# Fitting a helical minibinder to a DUF1877 family protein

The target, a DUF1877 family protein from Streptomyces, presents a surface where aromatic and aliphatic side chains lie among charged ones. A binder must cover the nonpolar groups while leaving the charges access to water or a partner.

Target sequence: MSLYFHLRAVPPSALRNSANWLQRLFEDDWDTVRERMDRHREEVLDTTYLDQHALYGPAADVVLGGTSVPPFLLLTAAQVARVSTFLQATDFESLWQKARDDLLADYGGPDAEPELHALFAAAHRDLAAFYARTTEYGDAVVKCLLR

Starting binder, 94 residues: MAAFTEEEREEVRRRLAELREELEEIIAGLRRRPSDPELKERFAAFRAEFREFLRENKPAFGAALDEGDPKDMELVFALRLLYAMTVRAFRLIR

The predicted pose of the binder on its target:
Amino acid sequence: MSLYFHLRAVPPSALRNSANWLQRLFEDDWDTVRERMDRHREEVLDTTYLDQHALYGPAADVVLGGTSVPPFLLLTAAQVARVSTFLQATDFESLWQKARDDLLADYGGPDAEPELHALFAAAHRDLAAFYARTTEYGDAVVKCLLR
Amino acid sequence: MAAFTEEEREEVRRRLAELREELEEIIAGLRRRPSDPELKERFAAFRAEFREFLRENKPAFGAALDEGDPKDMELVFALRLLYAMTVRAFRLIR
């Protein structure tokens, strides 16, 4: 079963709303999905979500966590800025070297390394871009794990 | 009052599963061939079908959110998943 981790930048005031309101936000904005993606206002990690958690290790709650308002995880604008600072300061290659043996064991061993490295490097860059743009706008983030 | 009758819930569940299956194939294809014109055309056709599905069912999904019946909310979460998968497909296209 595929897993998707969906992130969306929202005005900070959106966080004061109920889970029901947050759910409607995503449904009502279907027509503008492509525009939001082009502006780094929305991002989705696919089946690598749990493995991205392993990559970040102790920092995973900073990057992949948030305050729970089920089914959502919420980050205030201040928390978003801290995640962005972490991602910008992160040496992806250092994280990769620490996690690679465990990740490769799950993905078919050493022969998978070039493809797997590229996959996680791209995911890291996409997250960094999303959080940097969100920080620039002073926005919050709503996240949802979907399966 | 439930947002979907049992018959409507089963039909909507079936439609969501069919849409999900098609989109999974499109995503798998786009990972291998992100510029493939045939896959791009399939994705555009998928988006047209999904948009029509949303238009047809939006009042019922709205009612599902208002009532909060767990069986109806299952369909809301399935709809949410399709939205996220659509975002992913847009990211993959070149």
């Amino acid at each position: 079963m595929s897993l998707y981790f969906h992130l969306r930048a929202v005005p900070p005031s959106a966080l004061r709303n109920s889970a029901n309101w947050l759910q409607r936000l995503f449904e009502d904005d279907w027509d503008t999905v492509r525009e939001r993606m082009d502006r780094h206002r929305e991002e989705v990690l696919d089946t690598t979500y749990l493995d991205q958690h392993a990559l970040y290790g102790p920092a995973a709650d900073v990057v992949l966590g948030g305050t729970s308002v089920p089914p959502f995880l919420l980050l205030t604008a201040a928390q978003v800025a801290r995640v962005s600072t972490f991602l910008q300061a992160t040496d992806f290659e250092s994280l990769w070297q620490k996690a690679r043996d465990d990740l490769l064991a799950d993905y078919g061993g050493p022969d998978a390394e070039p493809e797997l490295h590229a996959l996680f490097a791209a995911a890291h860059r996409d997250l960094a871009a999303f959080y940097a743009r969100t920080t620039e706008y002073g926005d919050a983030v709503v996240k949802c794990l979907l399966r | 009052m439930a947002a979907f009758t049992e018959e409507e819930r089963e039909e909507v569940r079936r439609r969501l599963a069919e849409l999900r299956e098609e989109l999974e194939e499109i995503i798998a294809g786009l990972r291998r061939r992100p510029s493939d014109p045939e896959l791009k055309e399939r994705f555009a056709a998928f988006r047209a079908e999904f948009r029509e599905f949303l238009r047809e069912n939006k009042p019922a999904f709205g009612a599902a959110l208002d009532e909060g019946d767990p069986k109806d909310m299952e369909l809301v979460f399935a709809l949410r998943l399709l939205y996220a998968m659509t975002v992913r497909a847009f990211r993959l296209i070149r």

All structures and binding effects here are computed predictions, not experimental findings. Each trial mutates the current lead, which is replaced only by a variant predicted to be better.

## Trial 1: I27→D, F77→L and R88→S

This variant probably binds far less strongly, and no reliable pose emerges. Binder I27 and F77 only graze the target, but R88, on helix 3, rests against target Y4 and forms a salt bridge with D46. Serine is too short and lacks the charge to do likewise, a plausible cost that cannot be separated from the other mutations.

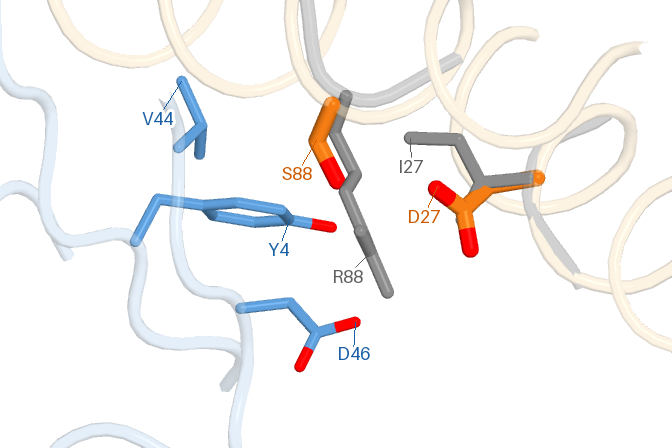
R88→S and I27→D overlaid on the earlier pose near target Y4, V44 and D46, with old side chains gray, new ones orange and target residues blue. Dashes in these pictures mark polar contacts in a single prediction; a bond that most other predictions lack is treated as absent in the text.

## Trial 2: L65→I and F90→L

Modeling suggests that the binder gains affinity, and this variant becomes the current lead. On helix 2, I65 keeps leucine's backbone hydrogen bond with target N20 and its contacts with Q23 and R24, while adding packing against N20 and E27. L90 covers target V33, R34 and M37 as phenylalanine did. Binder Y83 loses its hydrogen bond to target R36. The branched isoleucine may fit better, though neither mutation is tested alone.

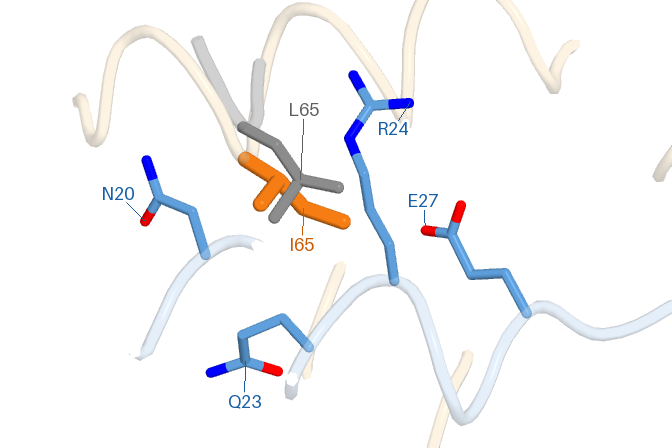
L65→I beside target N20, Q23, R24 and E27.

## Trial 3: K58→R and R80→F

The predicted consequence is greatly weakened binding, with no dependable pose. Binder K58 only brushes target E27, whereas R80, on helix 3, lies against Q23, F26, C144 and L146. Phenylalanine could suit these mostly nonpolar neighbors, so the old contacts offer no clear explanation.

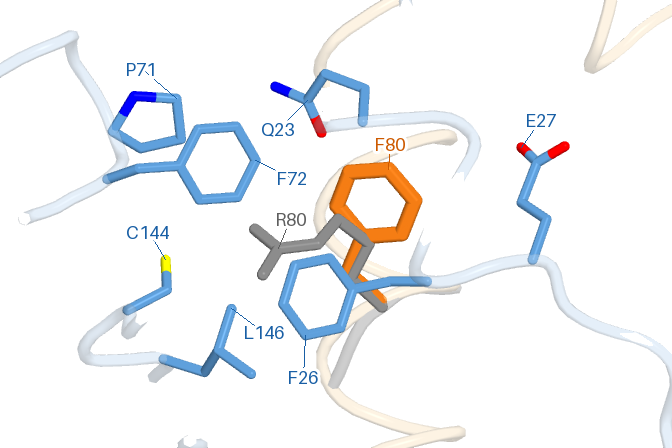
R80→F on the earlier pose, near target Q23, F26, C144 and L146.

## Trial 4: L54→K and R80→F

According to the structural model, these mutations sharply decrease binding and leave the pose uncertain. Alongside the same change at 80, lysine puts a charge where binder L54, on helix 2, meets target W30. That may spoil a nonpolar contact.

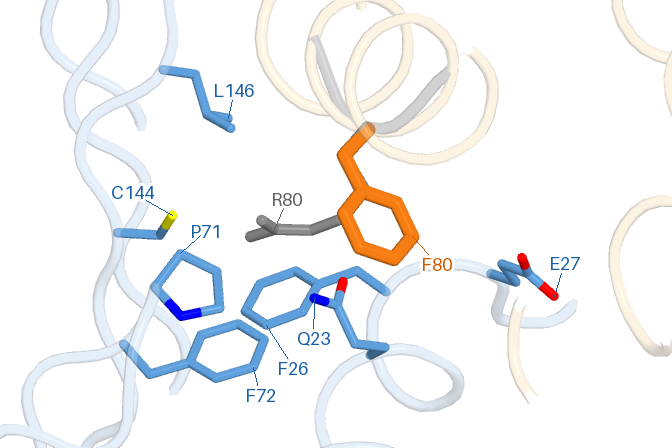
R80→F overlaid on the earlier pose beside target F26, F72 and L146.

## Trial 5: R80→F and I93→V

One would expect this variant to bind much more weakly than the current lead, and it has no convincing pose. Binder I93, in the terminal loop, makes no lasting target contact. Suspicion therefore falls on F80, at least in this sequence context.

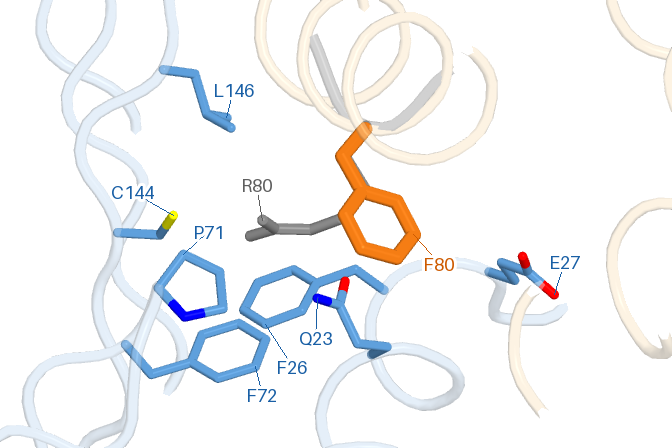
R80→F on the earlier pose, among target F26, P71, F72 and C144.

## Trial 6: F50→L and R80→K

Under these mutations, predicted affinity moves steeply downward and the pose becomes unreliable. Leucine removes the helix 2 ring that lies against target W30. Lysine keeps the charge at binder position 80 but lacks arginine's flat guanidinium group. Either loss of surface could matter.

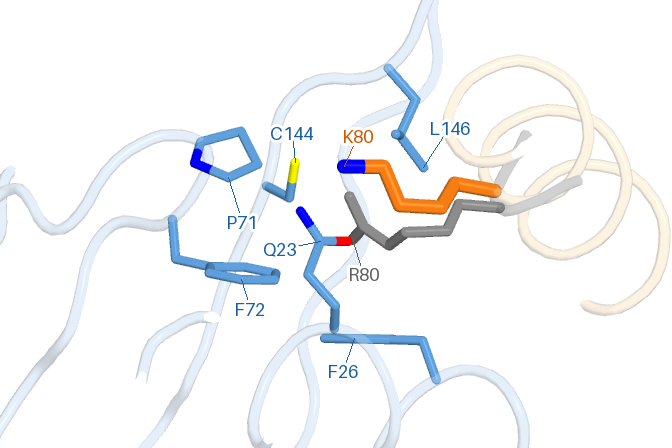
R80→K on the earlier pose, near target Q23, F26, C144 and L146.

## Trial 7: R51→Q and I65→G

This variant probably binds far less strongly, and the model cannot place it with confidence. Glutamine cannot maintain the salt bridge from binder R51 to target D31. Glycine removes the side chain touching target N20, Q23, R24 and E27, and may also loosen helix 2.

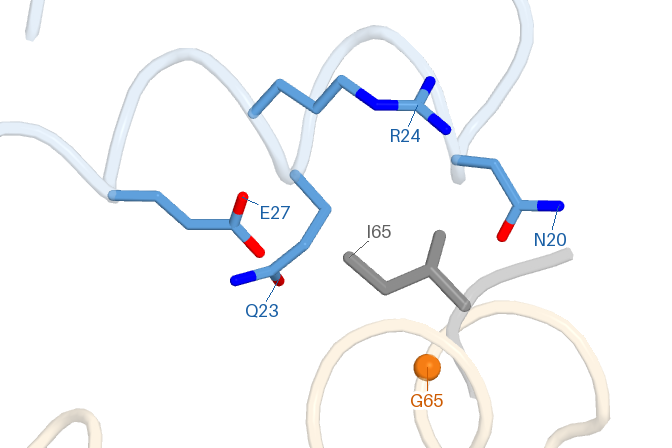
I65→G beside target N20, Q23, R24 and E27.

## Trial 8: K58→N, A84→R and R91→H

Modeling suggests a large loss of affinity, with no settled pose. Binder K58 is peripheral, but A84 sits against target H6 and V44, where arginine may not fit. Histidine is also unlikely to preserve the salt bridges from binder R91 to target E43 and D126.

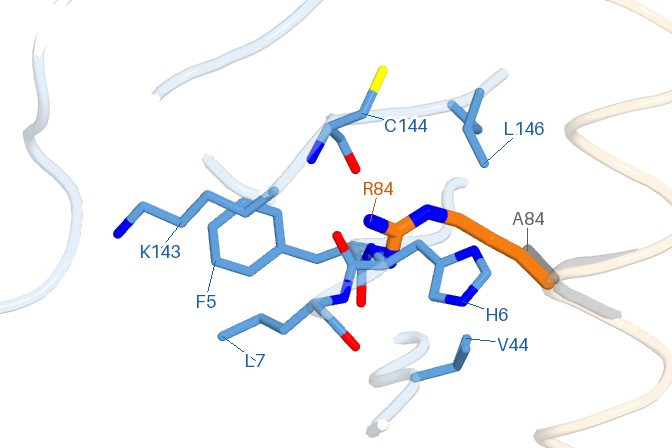
A84→R on the earlier pose, near target H6, V44 and L146.

## Trial 9: I65→R and M85→L

The expected consequence is much weaker binding, without a trustworthy pose. Arginine at binder position 65 could pair with target E27, but also brings positive charge near R24. Leucine replaces the flexible methionine that rests on target Y4 from helix 3. Their separate effects are unknown.

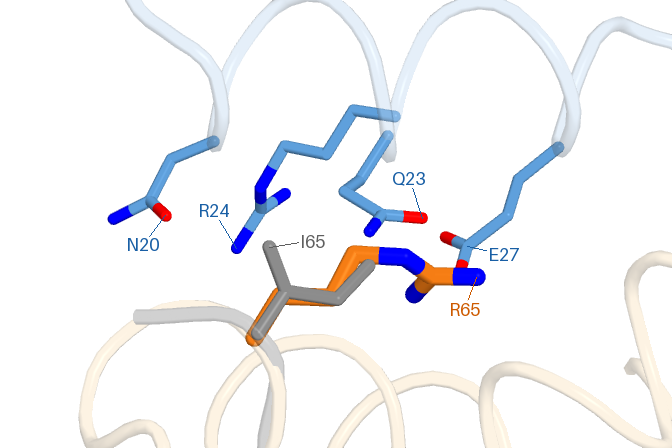
I65→R on the earlier pose beside target N20, Q23, R24 and E27.

## Trial 10: M85→V and I93→R

According to the model, these mutations greatly decrease binding, and no firm pose results. Binder I93 has no stable contact to lose. Valine at 85 is shorter than methionine and less suited to a helix, so it may miss target Y4. Both replacements of M85 accompany predicted losses, though neither comes alone.

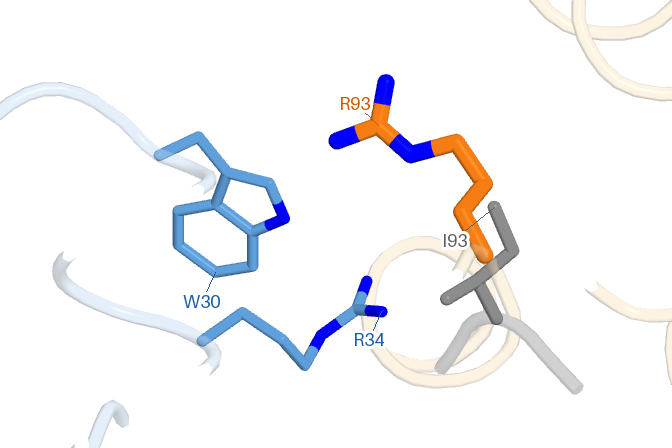
I93→R near target W30 and R34.

## Trial 11: G62→D and T86→M

One would expect far weaker binding than with the current lead, and the pose is unresolved. Binder G62 makes a backbone hydrogen bond with target R24, and aspartate there adds bulk and negative charge near E27. Methionine may be too long where binder T86 meets target W30.

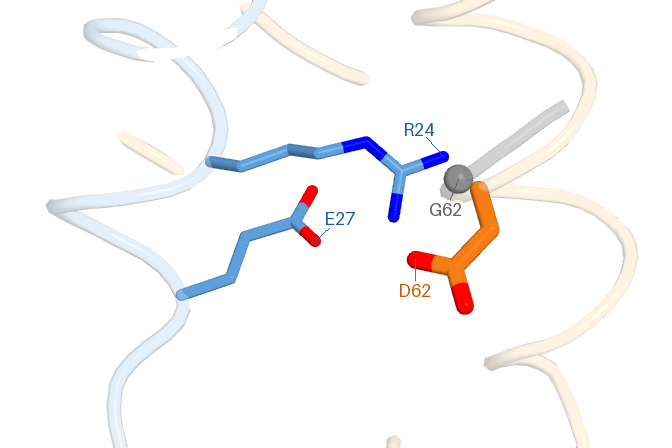
G62→D on the earlier pose beside target R24 and E27.

## Trial 12: K58→R and F77→Y

Under these mutations, predicted affinity moves upward, giving a new current lead. The local contacts do not explain it: binder R58 has no persistent partner, and Y77 only skims target Q23 and P71, whereas F77 rested on P71.

Elsewhere, binder R47 gains a backbone hydrogen bond with target W30, while binder Y83 and R91 form hydrogen bonds to target R36 and the M37 backbone, respectively. Salt bridges from binder R51 to target D31 and binder R91 to target D126 disappear. The benefit may be indirect.

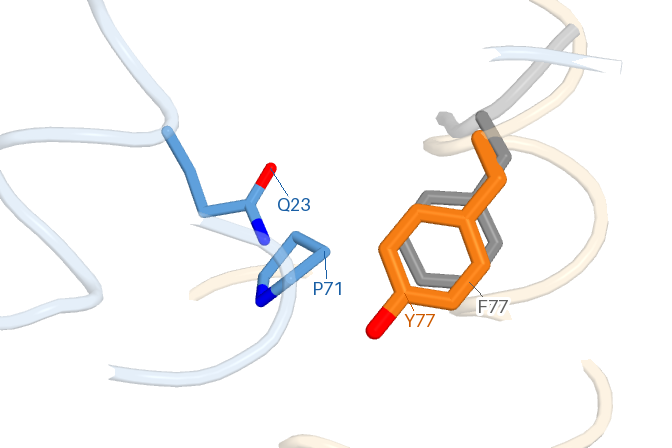
F77→Y beside target Q23 and P71.

## Trial 13: L54→K and I93→V

This variant probably binds much less strongly. Binder L54 now only grazes target D28, K54 just reaches W30, and position 93 stays without a steady contact. However, binder R47 and F50 both lose their hold on target W30. Lysine may disturb the packing around this tryptophan, which would also fit trial 4.

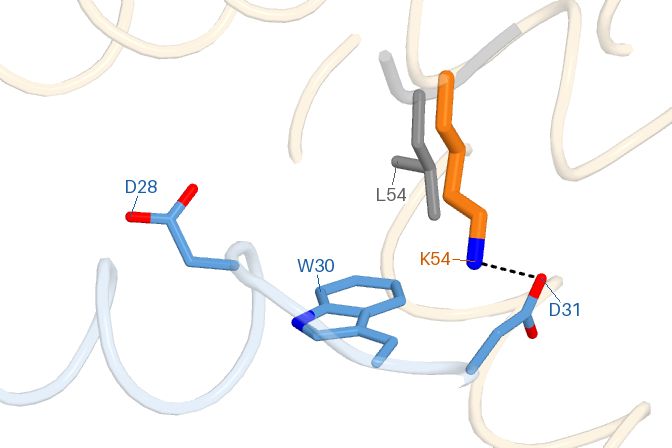
L54→K near target D28, W30 and D31.

## Trial 14: L81→F and V87→F

Modeling suggests that the binder loses much of its affinity, and no credible pose appears. On helix 3, L81 fits against target Y4 and L146, and V87 against M37, E42 and V44. Phenylalanine keeps these positions nonpolar but may overfill either space.

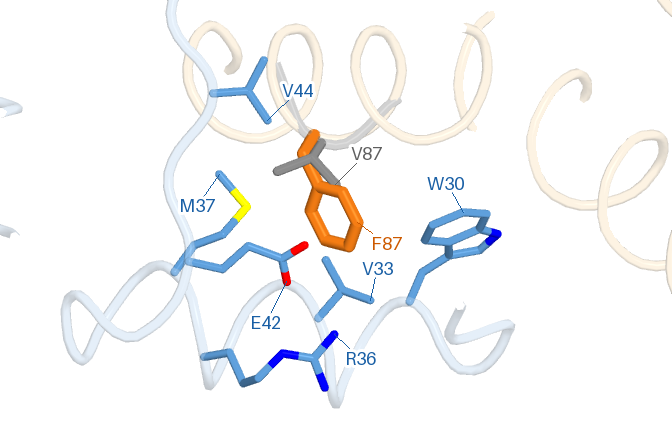
V87→F on the earlier pose, near target M37, E42 and V44.

## Trial 15: R80→F, I93→V and R94→P

The predicted consequence is strengthened binding, and the variant becomes the current lead. The pose shifts. Where binder R80 touched target F26 and F72, F80 nestles among L25, P71, F72, C144 and L146, a nonpolar pocket suited to a ring. In the previously unengaged tail, V93 makes a backbone hydrogen bond with target R34, which P94 brushes.

Binder R51 gains hydrogen bonds to the backbone of target L25 and F26 and packs against W30. Binder R31, G62 and I65 give up interactions with target D46, R24 and N20, respectively.

R80→F and I93→V fared poorly together in trial 5. This variant additionally carries R58, Y77 and P94, so the ring's value appears to depend on context, and R58 alone did not suffice in trial 3.

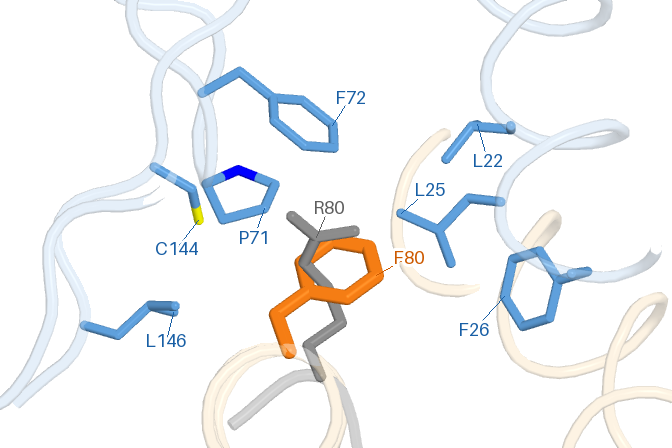
R80→F among target L25, P71, F72, C144 and L146.

## Trial 16: L54→P and A84→V

According to the model, these mutations sharply decrease binding and produce a different pose. Binder L54 rests on target F26, whereas P54 makes no lasting contact and may kink helix 2. Binder A84 fits against target Y4 and V44, but V84 only grazes L64. As with arginine, a larger side chain may be unwelcome here.

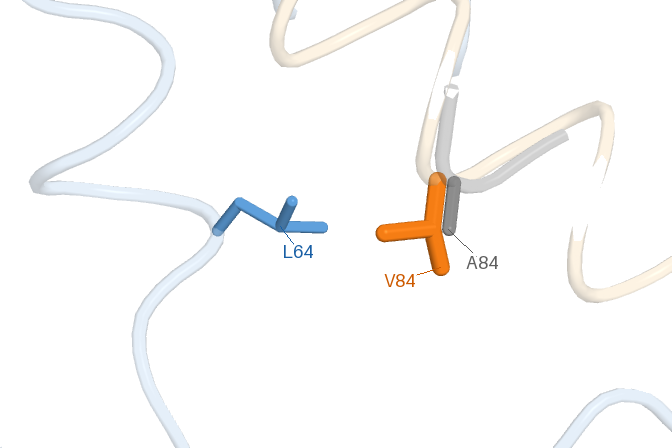
A84→V near target L64, with the old binder laid onto the new pose.

## What this target wants from a binder

The best design comes from trial 15 and carries K58→R, L65→I, F77→Y, R80→F, F90→L, I93→V and R94→P. It has a confidently modeled interface and is predicted to bind far better than the starting design.

Final sequence: MAAFTEEEREEVRRRLAELREELEEIIAGLRRRPSDPELKERFAAFRAEFREFLRENRPAFGAAIDEGDPKDMELVYALFLLYAMTVRALRLVP

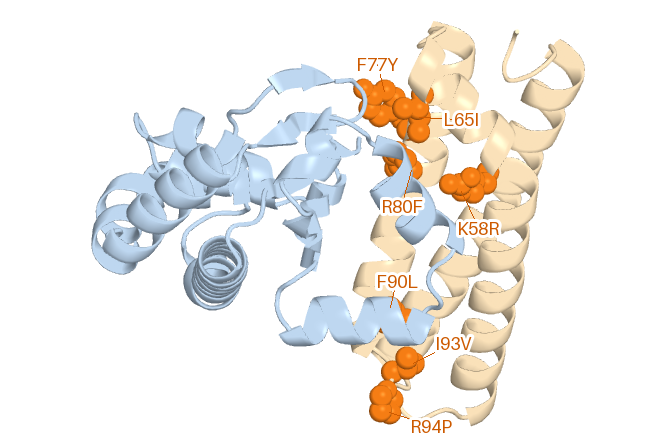
The final complex, with the target pale blue, the binder pale orange and side chains that differ from the start as orange spheres.

The predictions favor a largely nonpolar face on helix 3. Binder F80 fills the pocket around target F72, given the accompanying mutations. Binder L81, A84 and M85 cover target Y4, with a small side chain apparently preferred at 84, while the aliphatic V87 and L90 meet target V33. Binder R47, F50, R51, Y83 and T86 surround target W30, and binder L54, F61 and L79 cover target F26. Long, positive side chains complete the interface, with binder R58, R88 and R91 pairing with target E27, D46 and E43, respectively.

The predictions disfavor lysine or proline at binder position 54, extra bulk at 81, 84 or 87, replacement of M85, and loss of the arginines at 51, 88 and 91. Because every trial combines mutations, each of these preferences remains an inference.